# Substitutions in an antibody Fv against a Vagococcus lutrae SH3 domain-containing protein

The target is an SH3 domain-containing protein from Vagococcus lutrae (residues unprefixed): MPSKPETSKPQPAPSGWYAEKARFKSNQGNEPIMILDRVPNGKIIGKIYPGDKVKYDAVKHEDGYVWIRQTRSKGYGDIAIGKDNGVKRTESWGPCY

The starting Fv (heavy chain H:, light chain L:, each numbered sequentially) is: VH: QVQLQQSGAELMNPGASVKISCKSTGYTSIDNAIEWVKQRPGHGLEWMGEIDISDGDTNHNEKFKGKAIFTADASSNTAYMELSSLTSEDSAVYYCAREGHEYGVLVRYWGQGTLVTVSA VL: DVLMTQTPLSLPVSLGDQASISCRSSQTLLDSNGVTFLEWYLQKPGQSPKLLIYKVSNRASGVPDRVSGSGSGTDFTLKISRVEAEDLGVYYCFQDGPKSLTFGGGTKLEIK

Predicted complex (target, then binder):
């Protein structure tokens, strides 16, 4: 889960993309998560289903979601993995590891 | 249709090494992992580890670190497993497997298996 | 690592009987969002394993209604309501975790 260390005052989530290499496994019950070619107004280019594992190299907080980015041979695959409130993640759709 | 085609049976001397292949054909989803599974008579199925064909990244069952080495050739969509320092305990059928989805339903694709026999 | 224990090791039946196979994990398989990635496979002699059930109770394509899965936490069950000849073979439970995958020891369903 992309977040900053705790401090004595709340901090907003970073704007823009920041580097993070990890894996995400969806555990969002009955629903697939859409893969977009860009955040957030991209085209749907695929789906991941519960149990699918994907690798990613960047994270962004935008439009109330946490997005991970999978760099592809041509372009990107962007995947929402939960919701945030501008400070911290408020809903998780699977572990990052 | 996704298909996994494995290399043929191998008869090996103790102490030798063997490399078996698993070629994936057909369209695959976002998941590029190939799983390797060992089946010794009387021992059932054991997960050995996995390799991401696209970048060669691996994840091992700790039991098989030092025994099995996974490699891949992304251009030919082929995964390889090399077994070293062979003993009779390595005599088994080895499967490769891959996950996919068809109309939202989980499907697992299995290779036909590769028999490795290590002479006594 | 997660250990998966199946019972019984051998289950002799007559055709038409109900069969029930148990699988127990060494730790809960319940994920943070209430999902459990537990699967059941059937392997017939000389064949690769075939997926029967995923996420505890969802049947894979082509699996008849007489095959069902249930359970939660650490205890899971596969049931066959009316055993037919095509159901004979070895059944494996399987957990699909983020970092490791584990098969149960197997249960051989055979004619008594």
């Amino acid at each position: 889960m992309p977040s900053k260390p705790e401090t004595s005052k709340p901090q907003p989530a970073p704007s823009g993309w920041y580097a993070e290499k990890a894996r995400f496994k969806s555990n969002q019950g009955n629903e697939p998560i859409m893969i977009l070619d860009r955040v957030p107004n991209g085209k749907i280019i695929g789906k991941i289903y519960p149990g699918d594992k994907v690798k990613y190299d960047a994270v962004k907080h935008e439009d109330g979601y946490v997005w991970i980015r999978q760099t592809r041979s041509k372009g990107y695959g962007d995947i929402a993995i939960g919701k945030d409130n501008g400070v911290k993640r408020t809903e998780s759709w699977g572990p990052c590891y | 249709q996704v298909q996994l085609q494995q290399s043929g049976a191998e008869l090996m001397n103790p102490g030798a090494s063997v490399k078996i292949s698993c070629k994936s054909t057909g369209y695959t989803s976002i998941d590029n992992a190939i799983e390797w599974v060992k089946q010794r008579p009387g021992h059932g199925l054991e997960w050995m580890g996995e390799i991401d064909i696209s970048d060669g990244d691996t994840n091992h069952n700790e039991k098989f670190k030092g025994k099995a080495i996974f490699t891949a050739d992304a251009s030919s969509n082929t995964a390889y497993m090399e077994l070293s320092s062979l003993t009779s305990e390595d005599s088994a059928v080895y499967y490769c497997a891959r996950e996919g989805h068809e109309y939202g339903v989980l499907v697992r694709y299995w290779g036909q298996g590769t028999l490795v026999t290590v002479s006594a | 690592d997660v250990l998966m224990t199946q019972t019984p090791l051998s289950l002799p039946v007559s055709l038409g009987d109900q069969a029930s196979i148990s699988c127990r994990s060494s730790q809960t398989l319940l994920d943070s969002n209430g999902v459990t990635f537990l699967e059941w496979y059937l392997q017939k002699p000389g064949q690769s394993p075939k997926l029967l059930i995923y996420k505890v109770s969802n049947r894979a394509s082509g699996v008849p209604d007489r095959v069902s899965g249930s359970g939660s936490g650490t205890d899971f069950t596969l049931k066959i309501s009316r055993v037919e000849a095509e159901d004979l073979g070895v059944y494996y439970c399987f957990q699909d975790g983020p970092k490791s995958l584990t098969f149960g020891g197997g249960t051989k369903l055979e004619i008594k």

All structures and binding effects described here come from computation, not measurement.

## Round 1: H:G104A, L:D96E and L:G97A

H:G104 grazes Y49, L:D96 forms a salt bridge with K53 and a backbone hydrogen bond to K25, and the L:G97 backbone bonds to K53. Against the target, the triple variant is predicted to perform far worse than the baseline, here the starting design.

It cannot be placed reliably. The longer glutamate may misalign the salt bridge, but the three effects are inseparable.

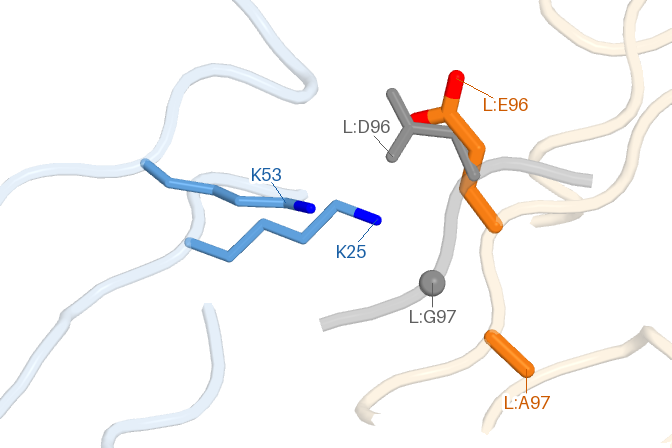
L:D96E and L:G97A near K25 and K53, overlaid on the baseline pose, with old side chains gray, new ones orange and target residues blue. These views use one predicted model apiece and draw its polar contacts as dashes; the description keeps to bonds found in a majority of the models.

## Round 2: H:D55E

H:D55, in CDR-H2, forms a salt bridge with the target's K55. If H:D55E were made, binding would probably be compromised.

The variant's pose is uncertain. Since the charge is conserved, the extra methylene may carry the carboxylate past its best position.

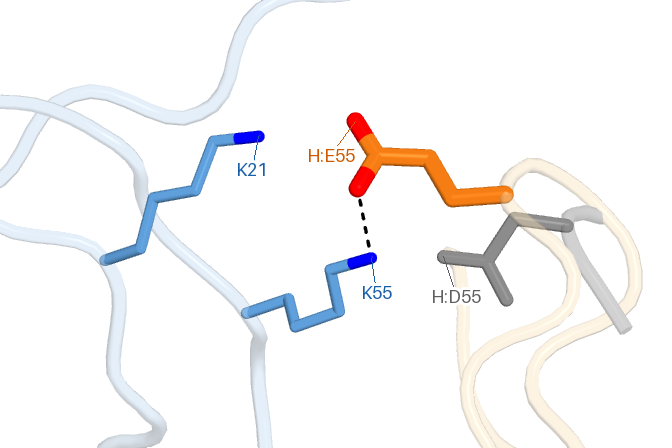
H:D55E with target residues K21 and K55.

## Round 3: L:P98F

L:P98, in CDR-L3, rests against K25 and Y97, and its backbone hydrogen-bonds to Y97. In this model, L:P98F appears to leave the binder much worse at binding the target.

No dependable pose emerges. Proline restricts the backbone and offers a compact packing surface, and phenylalanine plausibly does neither job here.

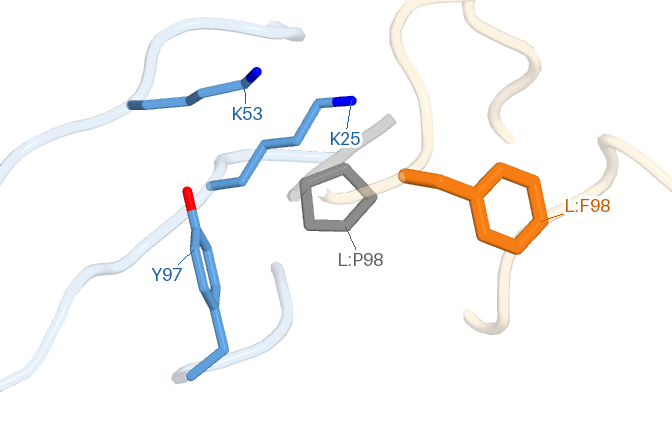
L:P98F overlaid on the baseline pose, beside K25, K53 and Y97.

## Round 4: H:H101K

H:H101, in CDR-H3, lies against Y49. Compared with the baseline, the H:H101K variant is predicted to bind more weakly.

Its contacts cannot be assigned with confidence. A long, positively charged side chain may be unwelcome on a target surface already rich in lysine.

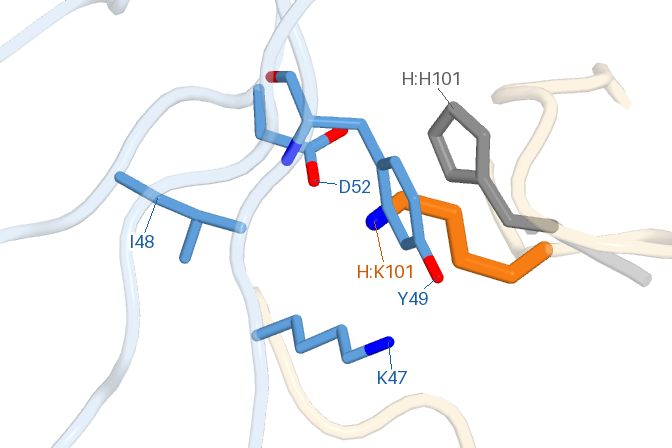
H:H101K overlaid on the baseline pose, with K47, I48, Y49 and D52.

## Round 5: H:I30F

H:I30, in CDR-H1, sits on a largely hydrophobic patch formed by I35, I48, V54 and Q70. With H:I30F, computed binding stays about level, and the baseline is kept.

The phenylalanine touches I35 and R72. Elsewhere, H:H101 gains a hydrogen bond to D52 and L:P98 loses its packing against K25. These gains and losses seem to cancel.

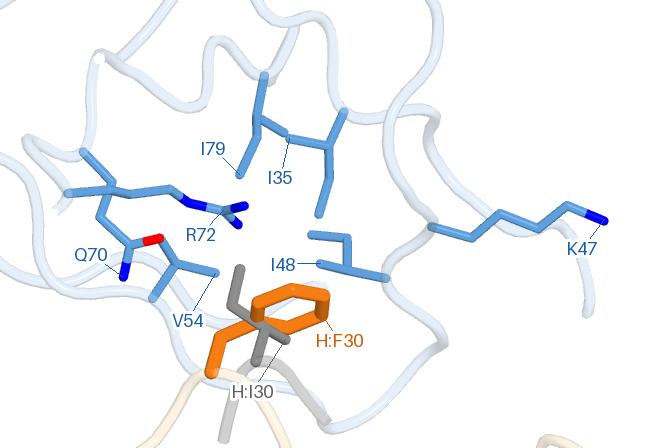
H:I30F among I35, I48, V54, Q70 and R72.

## Round 6: L:F37W

L:F37, in CDR-L1, nestles among K25, N27, P50 and G51. According to the prediction, L:F37W makes the binder worse at holding the target.

The model settles on no clear placement. A site that fits a phenyl ring may lack room for the larger indole.

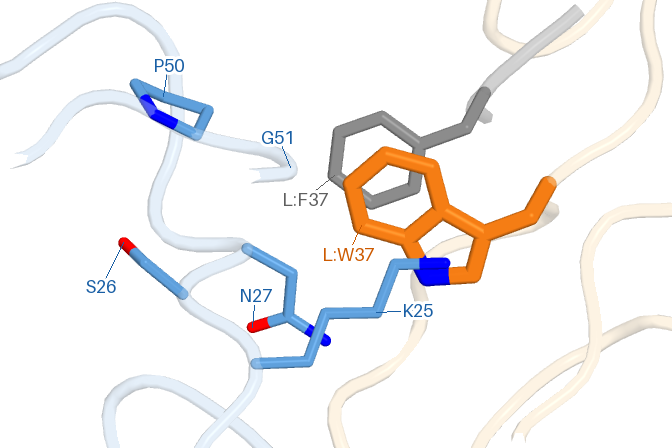
L:F37W with K25, N27, P50 and G51.

## Round 7: L:S32Q, L:N33H and L:P98W

L:S32 and L:N33 hydrogen-bond to N27, and L:N33 also packs against it and bonds to the S92 backbone. L:P98 contacts K25 and Y97. Against the target, this form is expected to perform far worse than the baseline.

No reliable complex is obtained. Given round 3, an aromatic residue at L:98 could suffice to explain the loss, although the bulkier groups beside N27 may contribute.

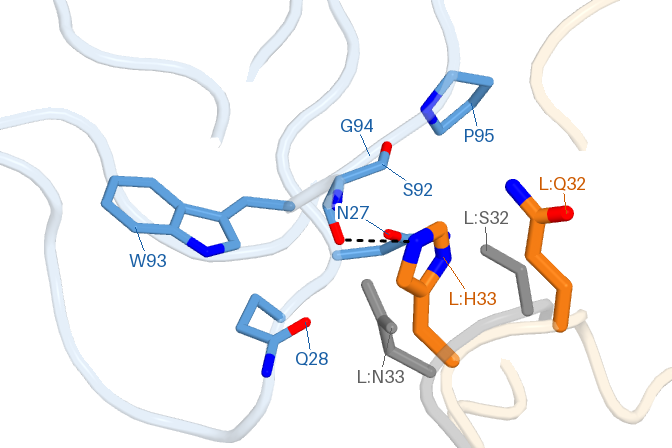
L:S32Q and L:N33H near N27, Q28, S92 and W93.

## Round 8: H:G104W, L:D31N and L:D96E

H:G104 lies at the edge of Y49, L:D31 hydrogen-bonds to and leans on N27, and L:D96 engages K25 and K53. If these substitutions were made, binding would probably be severely compromised.

The bound arrangement is unresolved. As in round 1, H:G104 gains a side chain and L:D96 is lengthened, so both changes are suspect, but neither is tested alone.

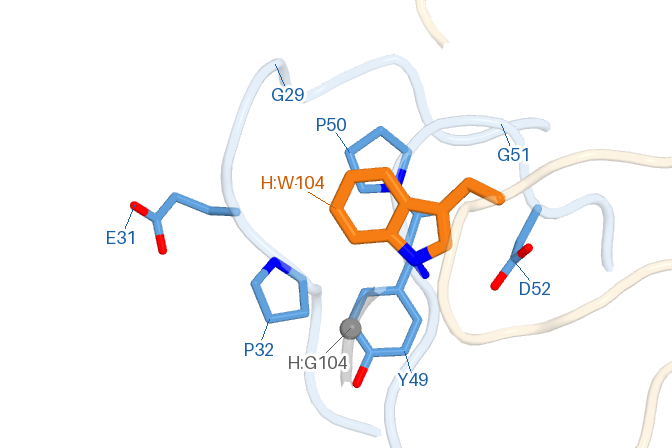
H:G104W overlaid on the baseline pose, near Y49, P50, G51 and D52.

## Round 9: L:P98L

Leucine replaces the proline that meets K25 and Y97. In this model, L:P98L appears to leave the binder worse at binding the target.

The leucine makes no lasting contact. Salt bridges appear from H:E50 to K53 and from L:D96 to K25, while the H:D52 bridge to K55 and the L:G97 backbone bond to K53 disappear. Together with the aromatic variants, this suggests that proline's shape matters more than hydrophobic bulk.

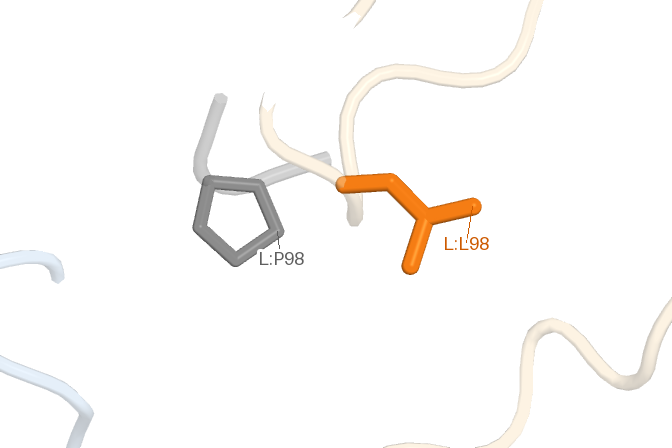
L:P98L, with the baseline binder overlaid on the variant's pose and no target residue near enough to draw.

## Round 10: H:I30T, L:V35I and L:L101S

H:I30 occupies the patch around I35 and I48, L:V35 packs against N27, and L:L101 only brushes K53. Relative to the baseline, the variant is predicted to bind far more weakly.

Its pose is too uncertain to interpret. Two hydrophobic side chains become smaller and polar, which may weaken packing, but no single substitution can be blamed.

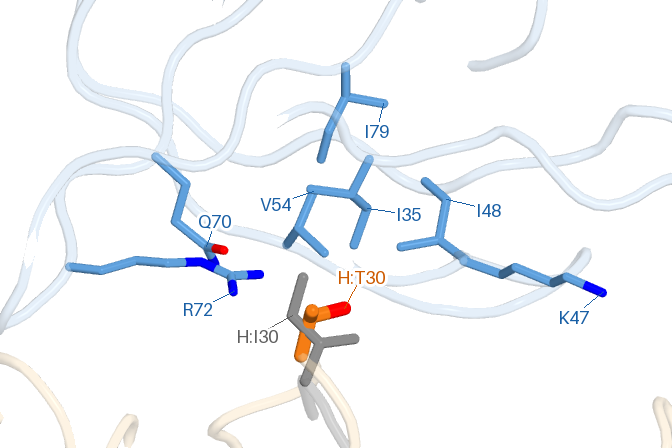
H:I30T among I35, I48, V54 and Q70.

## Round 11: H:D31Y, H:N59I and H:H101S

H:D31, in CDR-H1, sits near the like-charged D52 of the target. H:N59, in CDR-H2, has no stable partner, and H:H101 rests on Y49. With all three replaced, predicted binding goes up, and the variant becomes the baseline.

H:Y31 hydrogen-bonds to R23 and packs against R23, K53 and V54. H:I59 also meets R23, while H:S101 only skims Y49 and D52. H:L106 gains contact with K53, and L:V35 with G29. At N27, L:D31 loses its packing, L:S32 loses its hydrogen bond, and the L:N33 bond moves to the backbone. Relief of charge repulsion and added packing around R23 are likely contributors, though this round isolates neither.

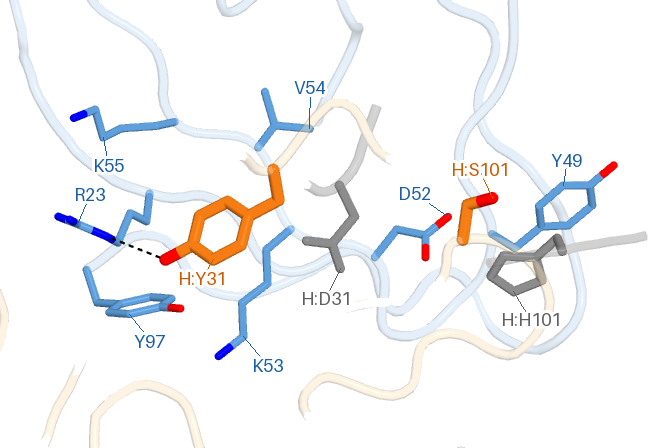
H:D31Y and H:H101S with R23, Y49, D52, K53 and V54.

## Round 12: H:E50K

In the current baseline, H:E50 of CDR-H2 forms a salt bridge with R23. According to the prediction, H:E50K makes the binder much worse at holding the target.

No trustworthy pose results. The charge reversal presumably turns attraction to R23 into repulsion.

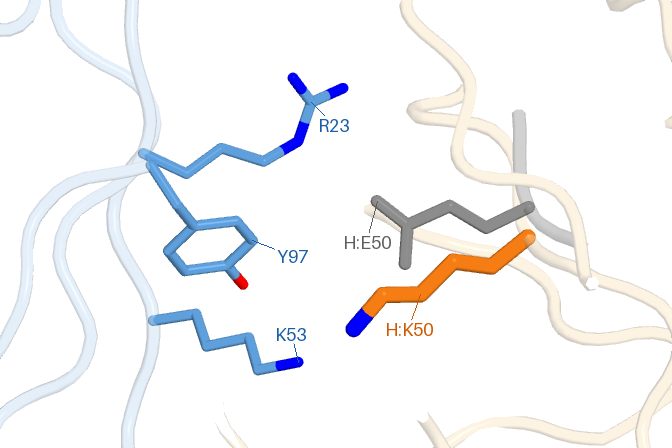
H:E50K overlaid on the baseline pose, near R23, K53 and Y97.

## Round 13: L:N33M

L:N33, in CDR-L1, lies against N27 and hydrogen-bonds to its backbone. Against the target, the modelled L:N33M form performs worse than the baseline.

Methionine touches N27, Q28 and W93 but loses the hydrogen bond. Broader nonpolar contact apparently cannot replace a well-placed amide at this polar loop.

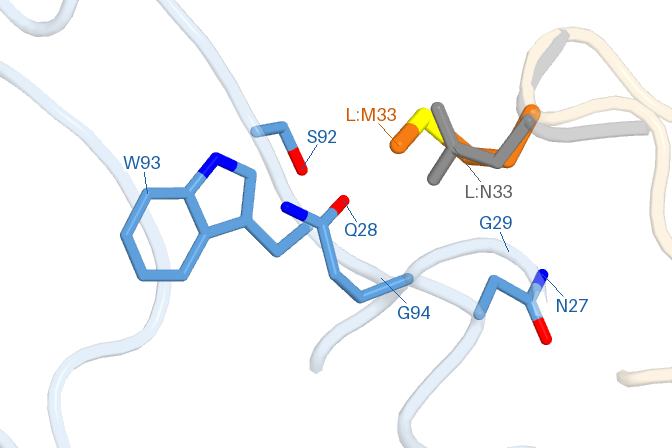
L:N33M with N27, Q28 and W93.

## Round 14: L:G97Y

L:G97, in CDR-L3, now makes only glancing contact with K25 and K53. If L:G97Y were made, binding would probably improve, and the substitution joins the baseline.

The tyrosine has no persistent target contact, so direct interaction does not explain the gain. It may act through neighbouring CDR-L1, where the original N27 contacts return: L:D31 packs there again, L:S32 regains its hydrogen bond, and L:N33 trades its bond to the N27 backbone for the earlier one.

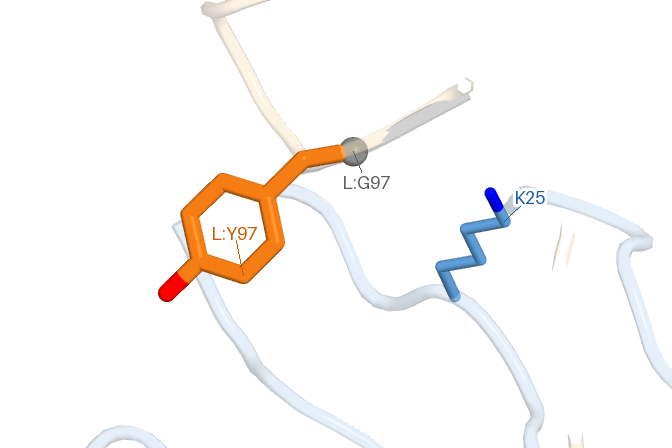
L:G97Y with target residue K25.

## Round 15: H:Y31H

H:Y31 hydrogen-bonds to R23 and lies across R23, K53 and V54. With H:Y31H, computed binding drops sharply.

Histidine bonds to D52 instead and loses that packing. The H:E50 bridge to R23 and the H:I30 backbone bond to Q70 also go, and H:R108 approaches the like-charged K53. Tyrosine probably supplies a reach and packing surface that neither histidine nor the original aspartate matches.

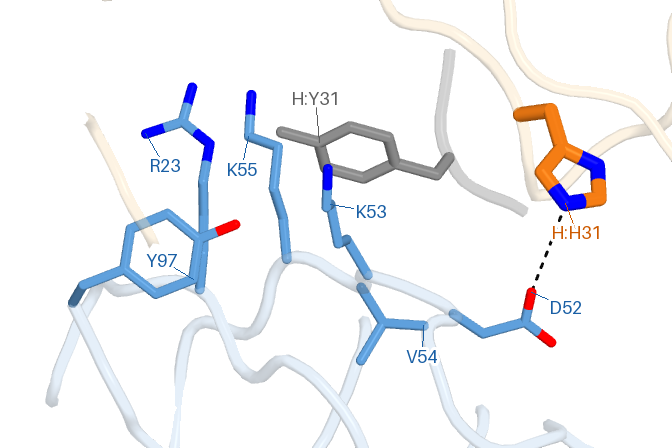
H:Y31H with R23, D52, K53 and V54.

## Round 16: L:K55R

L:K55, in CDR-L2, scarcely reaches P50. In this model, L:K55R appears to leave the binder better at binding the target, and it is carried forward.

The arginine packs against P50. With the charge unchanged, the gain plausibly comes from its longer reach and flat guanidinium group.

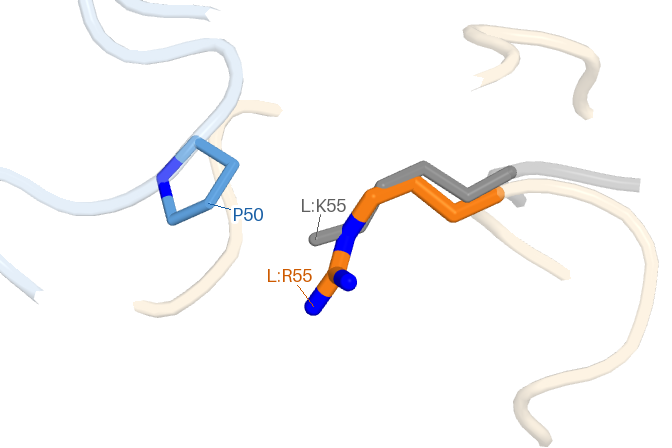
L:K55R with target residue P50.

## The resulting design and the target's preferences

The best design carries H:D31Y, H:N59I, H:H101S, L:K55R and L:G97Y. It is predicted to bind far better than the starting Fv, with a confidently modelled interface.

Its sequence is: VH: QVQLQQSGAELMNPGASVKISCKSTGYTSIYNAIEWVKQRPGHGLEWMGEIDISDGDTIHNEKFKGKAIFTADASSNTAYMELSSLTSEDSAVYYCAREGSEYGVLVRYWGQGTLVTVSA VL: DVLMTQTPLSLPVSLGDQASISCRSSQTLLDSNGVTFLEWYLQKPGQSPKLLIYRVSNRASGVPDRVSGSGSGTDFTLKISRVEAEDLGVYYCFQDYPKSLTFGGGTKLEIK

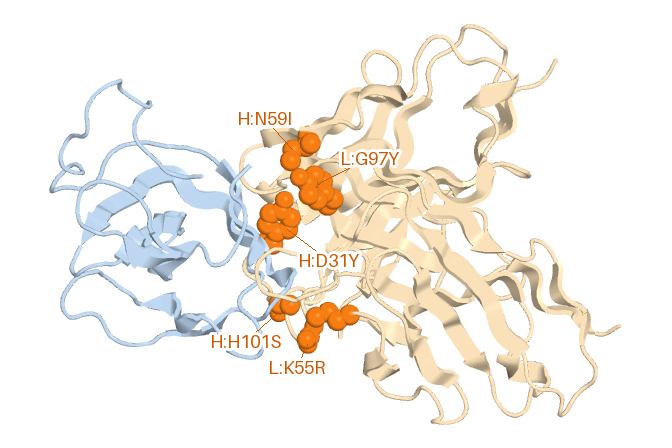
The whole final complex, with the target pale blue, the binder pale orange and side chains that differ from the start as orange spheres.

On the heavy chain, the predictions favor acidic residues facing the target's basic K21, R23 and K55. H:E50, H:D52, H:D55 and H:D57 supply these salt bridges, with aspartate preferred over glutamate at H:55. Tyrosine at H:31 covers R23, K53 and V54, alongside nonpolar packing by H:I59 on R23 and H:L106 on K53.

On the light chain, they favor short polar side chains at L:31 to L:33 for hydrogen bonds to N27, phenylalanine at L:37 and arginine at L:55 around P50, and proline at L:98 against the target's P95 and Y97. L:D96 pairs with K25 and K53, and tyrosine at L:97 appears to help indirectly.

The predictions disfavor lysine at H:50 or H:101, histidine at H:31, methionine at L:33, tryptophan at L:37 and large hydrophobic replacements for L:P98. Enlarging H:G104 or L:D96 also warrants caution, although that evidence comes only from combined substitutions.